# Changing a nanobody against FMN hydrolase, step by step

The target is FMN hydrolase / 5-amino-6-(5-phospho-D-ribitylamino)uracil phosphatase from Pseudomonadota.

Target sequence: MNIVFDFGGVLFRWQPHEFFPRLLPQRANSEAATSALVADFFQGFTGDWGDFDRGVVDEVRLAQRIAWRTGLALAEVQTIIDAVPNELQPLPHTQPLLNRLRERGHRLFFLSNMPKPYAAHLERTQPLSDWFVDGIFSSRIGIIKPEPAIFHRATAQFGIAPADTVFIDDYLMNVKAASAIGWHGIHFLSASQCESNLAARGLL

Starting nanobody (VHH), numbered sequentially along the chain: EVQLVESGGGLVQAGGSLRLSCVASGITIRGDLMAWYRQPPGNERDWVATIDEDFTYYADSVKGRFTVSRDNAKNTLYLQMNSLEPEDTATYYCWDVTYDIWGQGTLVTVSS

Structure prediction before any mutation:
Amino acid sequence: MNIVFDFGGVLFRWQPHEFFPRLLPQRANSEAATSALVADFFQGFTGDWGDFDRGVVDEVRLAQRIAWRTGLALAEVQTIIDAVPNELQPLPHTQPLLNRLRERGHRLFFLSNMPKPYAAHLERTQPLSDWFVDGIFSSRIGIIKPEPAIFHRATAQFGIAPADTVFIDDYLMNVKAASAIGWHGIHFLSASQCESNLAARGLL
Amino acid sequence: EVQLVESGGGLVQAGGSLRLSCVASGITIRGDLMAWYRQPPGNERDWVATIDEDFTYYADSVKGRFTVSRDNAKNTLYLQMNSLEPEDTATYYCWDVTYDIWGQGTLVTVSS
Repeated sequence: MNIVFDFGGVLFRWQPHEFFPRLLPQRANSEAATSALVADFFQGFTGDWGDFDRGVVDEVRLAQRIAWRTGLALAEVQTIIDAVPNELQPLPHTQPLLNRLRERGHRLFFLSNMPKPYAAHLERTQPLSDWFVDGIFSSRIGIIKPEPAIFHRATAQFGIAPADTVFIDDYLMNVKAASAIGWHGIHFLSASQCESNLAARGLL
Repeated sequence: EVQLVESGGGLVQAGGSLRLSCVASGITIRGDLMAWYRQPPGNERDWVATIDEDFTYYADSVKGRFTVSRDNAKNTLYLQMNSLEPEDTATYYCWDVTYDIWGQGTLVTVSS
């Protein structure tokens, strides 16, 4: 089988609600303030950050756009932008899960909405070529999830049959969009839930 | 009440054509990600075609024979099926992916 993984919240840590209070404690001083700030900063990854994920805006322009829109100081925005690489650490299940699936003979791929500098960081610091046959970072092709075009592109680039492909992502609309291109999907909620689903499919 | 209702199924000889309709009520399908699936007798549902705005995507088994389209004024999704083969025999389902709503299906039977 072909198994395509998301990164953030699936294989790599991504917890803005935890790092915003640490990095901007005067702004993110309650759960409500943190949630509002995270929502305003990222816009559900469809606005300025969506353009960053798509690779059509660089870090300097991104920081300026976010500061203008949110009212945050440019230095505050830059603090968040600079911190993201350190937040993108493998989760405890990442290596054991990928090793078990490779040992079963599955072909592993990644498909990640990821800005160019963070994609480059992961390639320098993580053994992606040891884990995966191939992968796509959205910013390098100008297409983001949940746009169906990215799954269509991945189908061709990876040389995979949709009916023999399982997509694993923590964002339900990404899973649905993959299904709308004929892939099977697992909505990732936890490592144990994901492993149980894979086992039920005979893949673990 | 939100509903998708498929119609246009029936019995057709191999080489024939059918046009399936999926009429939406309770929602507007303009701008939604929409798909067609089919379930052959005794099998799982298989993806057939998808439309996103003006972009369309097809399963290899139907590419060049089937066309998905949308009429926003009629709030209706279509599947034009040409050069039908016995292997196309299935219950066809409309799916509004954006709202996560499925229709009840319409049966297509292709005789040899």

All structures and effects described here are a model's predictions, plausible but untested by experiment.

## Step 1: T98N and Y99N

The binder bearing T98N and Y99N is predicted to stick to the target better than the starting design. In CDR3, T98 only grazes target M173, while N98 brushes both M173 and K176. Position 99 makes no lasting contact as either tyrosine or asparagine.

So small a shift in contacts hardly explains the gain, and neither change can be credited alone. Both go into the working design.

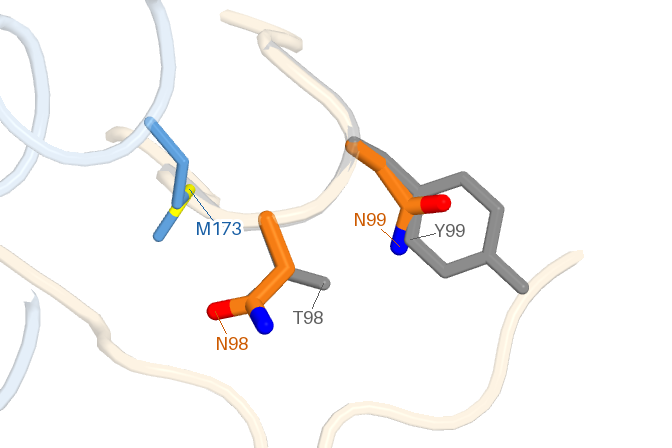
T98N and Y99N near target M173, with old side chains in gray, new ones in orange and the target in blue. These views use one predicted model apiece and draw its polar contacts as dashes; some don't hold up in repeat predictions, and the text doesn't count them.

## Step 2: N98G

The N98G variant is computed to be a weaker binder than the working design. Glycine keeps the same glancing contact with target M173 and K176, so the contacts offer no explanation. It may make CDR3 more flexible and costlier to hold in its bound shape. N98 stays.

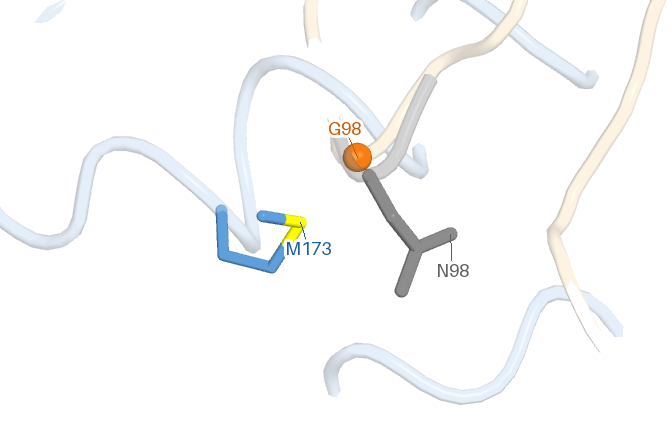
N98G beside target M173.

## Step 3: L33D and Y57F

With L33D and Y57F present, the binder's hold is expected to loosen sharply, and the model finds no reliable placement for it. In the working design, L33 in CDR1 rests on target P148, A177 and A180, while Y57 in CDR2 lies against target P148, A149, H152 and I181.

Aspartate would bring a charge onto a nonpolar patch, and phenylalanine removes the tyrosine hydroxyl. Either could contribute, and both changes are dropped.

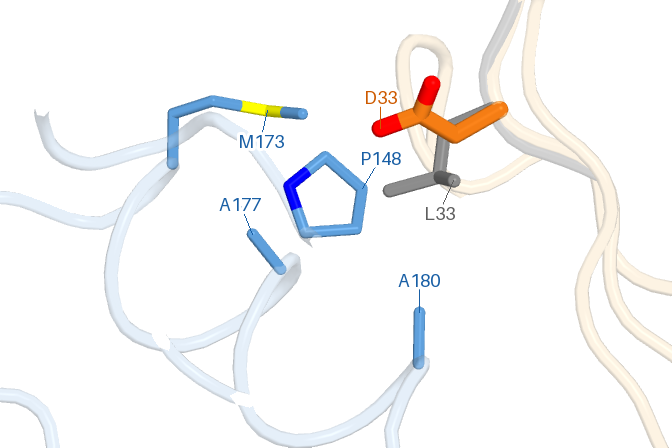
L33D overlaid on the working design's pose, with target P148, M173, A177 and A180.

## Step 4: L33I and D100T

Against the target, the form with L33I and D100T is predicted to perform far worse than the working design. No dependable complex emerges, leaving only the old contacts to reason from.

Isoleucine keeps binder position 33 hydrophobic but moves its branch closer to the backbone. D100 in CDR3 sits against target K176, with which it forms a salt bridge in the starting design, and threonine removes that complementary charge. This step cannot separate the two effects, and neither change is kept.

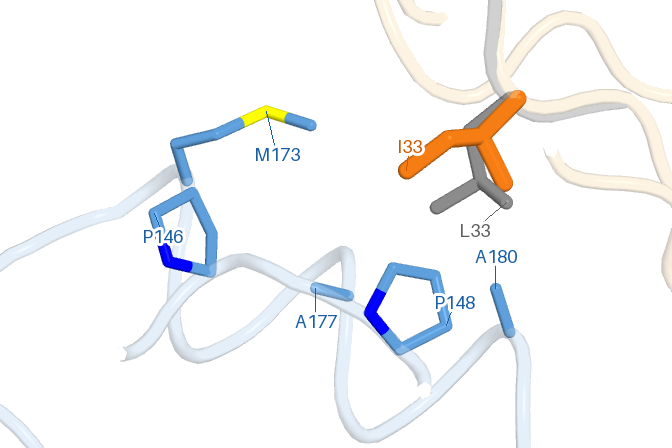
L33I superimposed on the earlier pose, among target P146, P148, M173, A177 and A180.

## Step 5: Y57F

The binder bearing Y57F alone sticks less well than the working design in the model. The phenylalanine ring still meets target P148, A149, H152 and I181, which suggests that the missing hydroxyl adds something polar beyond ring packing.

The loss is smaller than in step 3, implying that L33D does additional harm there. Y57 remains.

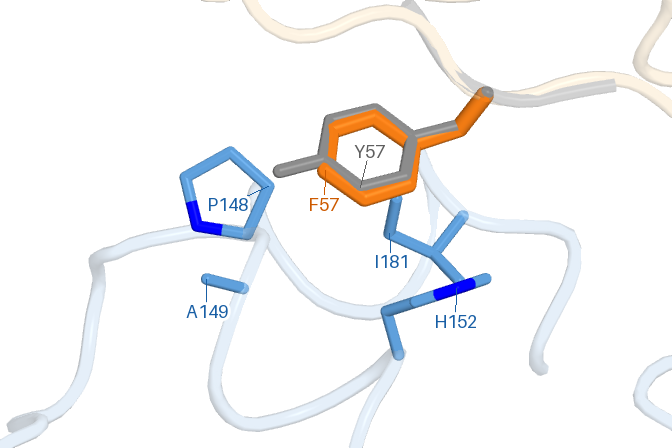
Y57F with target P148, A149, H152 and I181.

## Step 6: D52E and V97I

The variant with D52E and V97I is predicted to be a much weaker binder, and its position on the target becomes uncertain. Beforehand, D52 in CDR2 touches target P148, and V97 in CDR3 both leans on target K176 and makes a backbone hydrogen bond with it.

Each change adds just one carbon. Extra bulk at 97 might disturb that hydrogen bond, or the longer acid at 52 might fit poorly by the proline. The pair is discarded.

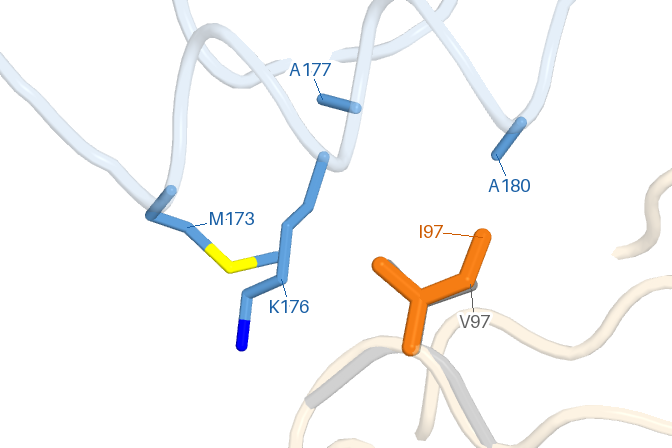
V97I placed on the earlier pose, near target M173, K176, A177 and A180.

## Step 7: D100S

Once D100S is present, the modelled hold loosens greatly, with no convincing bound arrangement. Serine is shorter than aspartate and offers no negative charge to target K176.

Losing that attraction is a likely cause, and it could also account for step 4, where threonine occupies this position. The working design retains D100.

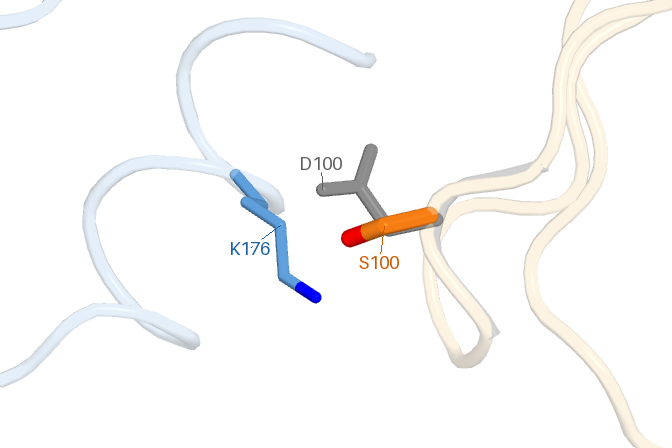
D100S overlaid on the earlier pose beside target K176.

## Step 8: Y57W

Against the target, the Y57W form is computed to perform far worse than the working design and cannot be placed with confidence. Tryptophan is aromatic, but its double ring is larger and lacks tyrosine's hydroxyl.

The surface formed by target P148, A149, H152 and I181 apparently needs a more specific fit than any aromatic ring can supply. The change is dropped.

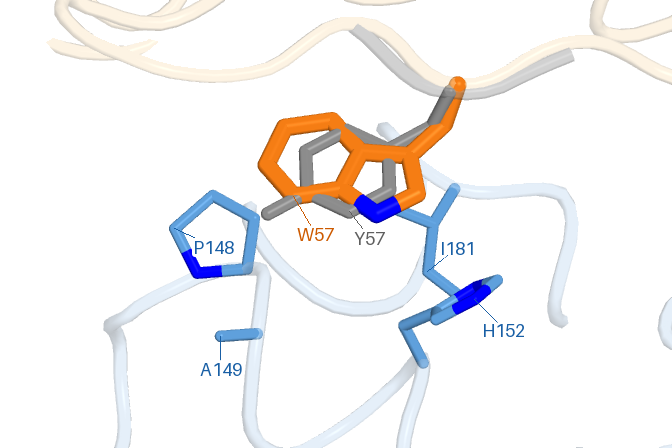
Y57W with target P148, A149, H152 and I181.

## Step 9: D100K

The binder bearing D100K is expected to stick far less well than the working design, and the model settles on no clear complex. Lysine puts a positive charge where the binder meets target K176, plausibly turning attraction into repulsion.

Since neutral serine also fares badly, losing the aspartate may be enough to explain the result. D100 stays.

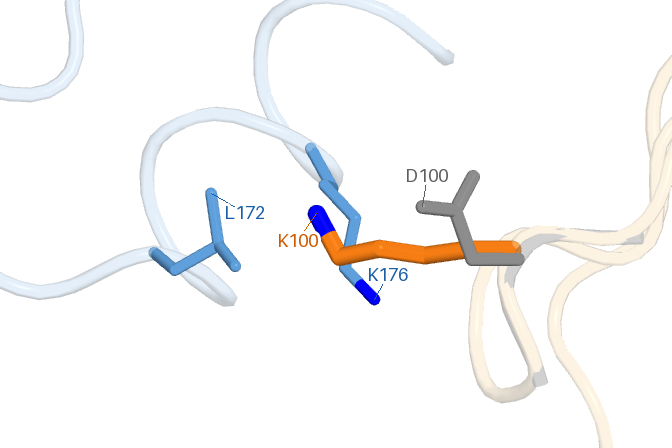
D100K superimposed on the earlier pose, with target L172 and K176.

## Step 10: N98L

The N98L variant is a weaker predicted binder than the working design. Leucine does settle against target M173, which asparagine only skims, but the light touch on target K176 disappears. Nearby, binder V97 gains contact with target A180 while binder W95 loses it.

Closer hydrophobic contact may therefore come at the price of shifting CDR3. With glycine also worse, asparagine may simply suit the loop's shape, and it is retained.

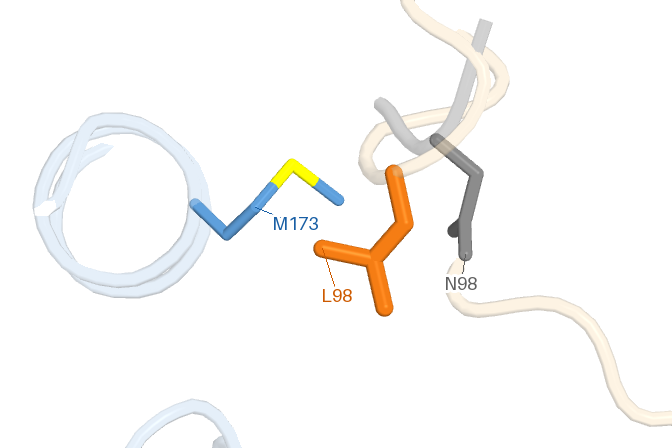
N98L next to target M173.

## Step 11: Y57S

With Y57S in place, the binder's hold is predicted to loosen drastically, leaving no trustworthy bound structure. Serine has a hydroxyl but is probably too short to cover target P148, A149, H152 and I181.

Together with the phenylalanine and tryptophan results, this suggests that the site favors a single ring with a hydroxyl at its tip. Y57 is kept.

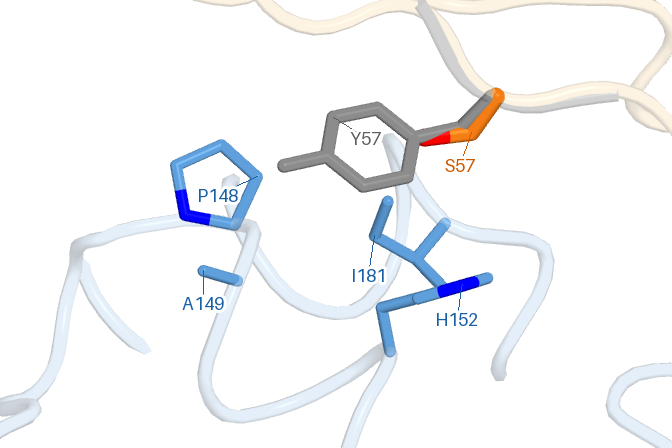
Y57S laid over the earlier pose, with target P148, A149, H152 and I181.

## Step 12: D52Y

Against the target, the D52Y form performs better than the working design in the model. Binder position 52 touches target P148 both before and after, so the difference probably lies in the quality of that contact.

Aromatic rings often stack well on proline, whereas a carboxylate is costly to shield from water against a nonpolar surface. D52Y joins the working design.

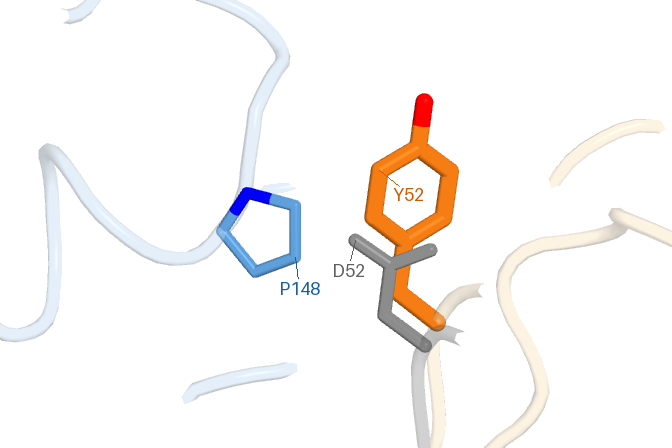
D52Y beside target P148.

## Step 13: L33F and V97R

The binder bearing L33F and V97R is predicted to stick far worse than the working design, with no well-defined placement. Before the changes, binder L33 fits against target P148, A177 and A180, and binder V97 against target M173 and K176.

Phenylalanine may crowd the first patch, while arginine brings bulk and positive charge toward the target lysine. Their shares of the loss are unknown, and both are dropped.

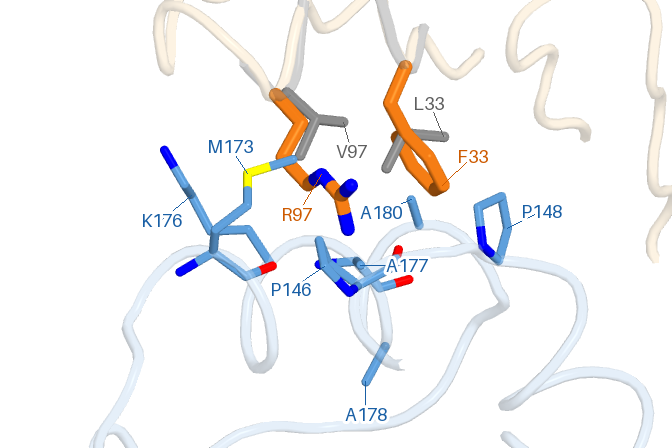
L33F and V97R on the earlier pose, with target residues including P148, M173, K176, A177 and A180.

## Step 14: L33V and Y57K

The variant with L33V and Y57K is computed to be a far weaker binder and yields no reliable complex. Valine shortens the hydrophobic side chain at binder position 33. Lysine replaces the ring lying against target H152 and I181 with a flexible, charged chain.

The single changes at 57 make Y57K a reasonable suspect, though L33V may contribute too. Neither carries forward.

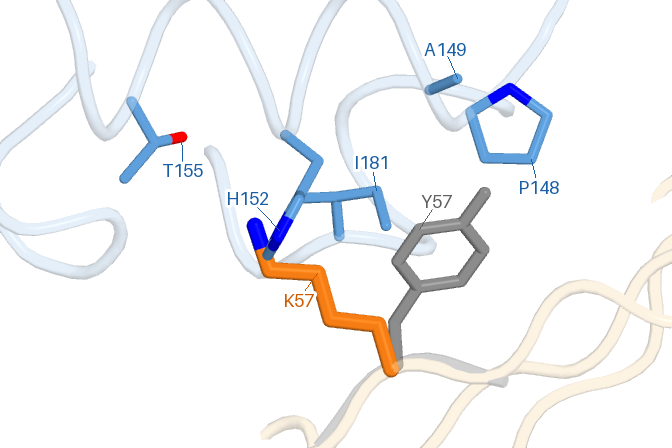
Y57K overlaid on the earlier pose, with target P148, A149, H152, T155 and I181.

## Step 15: L33H and T50I

When L33H and T50I are present, the expected hold loosens severely and the binding geometry is unresolved. T50 in CDR2 touches target A180 and hydrogen-bonds to its backbone, a bond that isoleucine's side chain cannot make. Histidine, meanwhile, brings a polar ring to the nonpolar patch under binder L33.

Either could be costly, and the working design stays as it is.

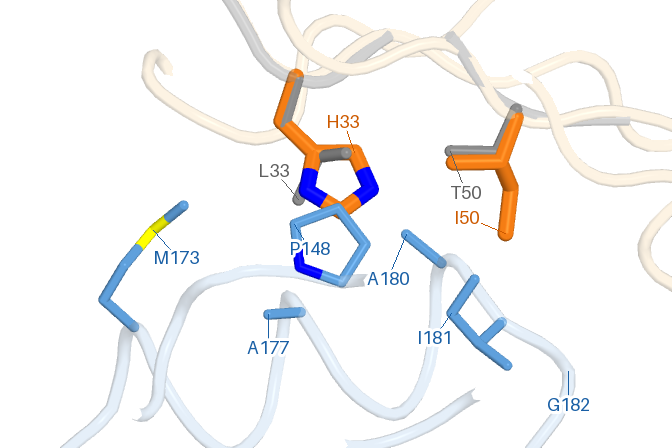
L33H and T50I on the earlier pose, with target P148, M173, A177, A180, I181 and G182.

## Step 16: L33I

Against the target, the L33I form is predicted to perform better than the working design. Isoleucine keeps the contact with target P148 but gives up A177 and A180, while binder N98 now rests against target M173. The gain may come from a subtle reseating of the binder, since position 33 itself touches less of the target.

This points to D100T as the likelier problem in step 4, although that variant also lacks D52Y. L33I is kept.

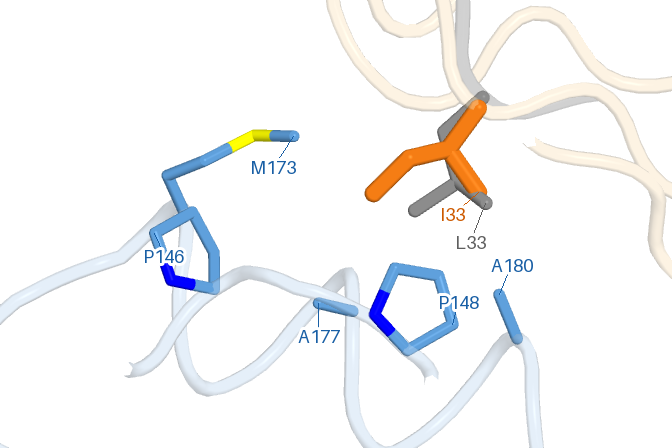
L33I among target P146, P148, M173, A177 and A180.

## The resulting design: L33I, D52Y, T98N and Y99N

The best design carries these four changes and is predicted to bind far better than the starting nanobody, with a confidently modelled interface.

Final sequence: EVQLVESGGGLVQAGGSLRLSCVASGITIRGDIMAWYRQPPGNERDWVATIYEDFTYYADSVKGRFTVSRDNAKNTLYLQMNSLEPEDTATYYCWDVNNDIWGQGTLVTVSS

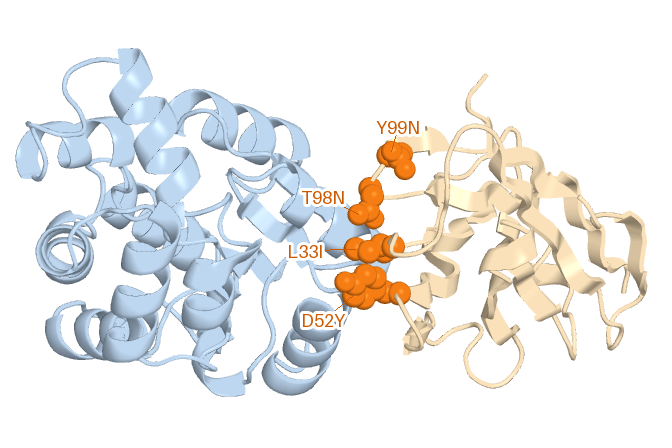
The whole final complex, with the target in pale blue, the binder in pale orange and the changed side chains as orange spheres.

## What this target wants from a binder

The predictions favor hydrophobic and aromatic side chains around target P148, supplied by binder I33, Y52 and Y57. Y57 also covers target A149, H152 and I181, and in the final design it hydrogen-bonds to the A149 backbone.

Along the neighboring target helix, binder Y37 hydrogen-bonds to the backbone of target S179, and binder W47 and T50 to that of target A180. Binder W95 lies across target K176, S179 and A180. None of these binder residues is changed alone, so the case for keeping them rests mainly on their modelled contacts.

Around target M173 and K176, the predictions favor a CDR3 with compact V97, polar N98 and acidic D100. They disfavor removing or reversing the charge at 100, putting glycine or leucine at 98, and replacing Y57, even with another aromatic. Charged, polar or aromatic residues at 33 and larger ones at 97 also look best avoided, though that evidence comes only from paired changes.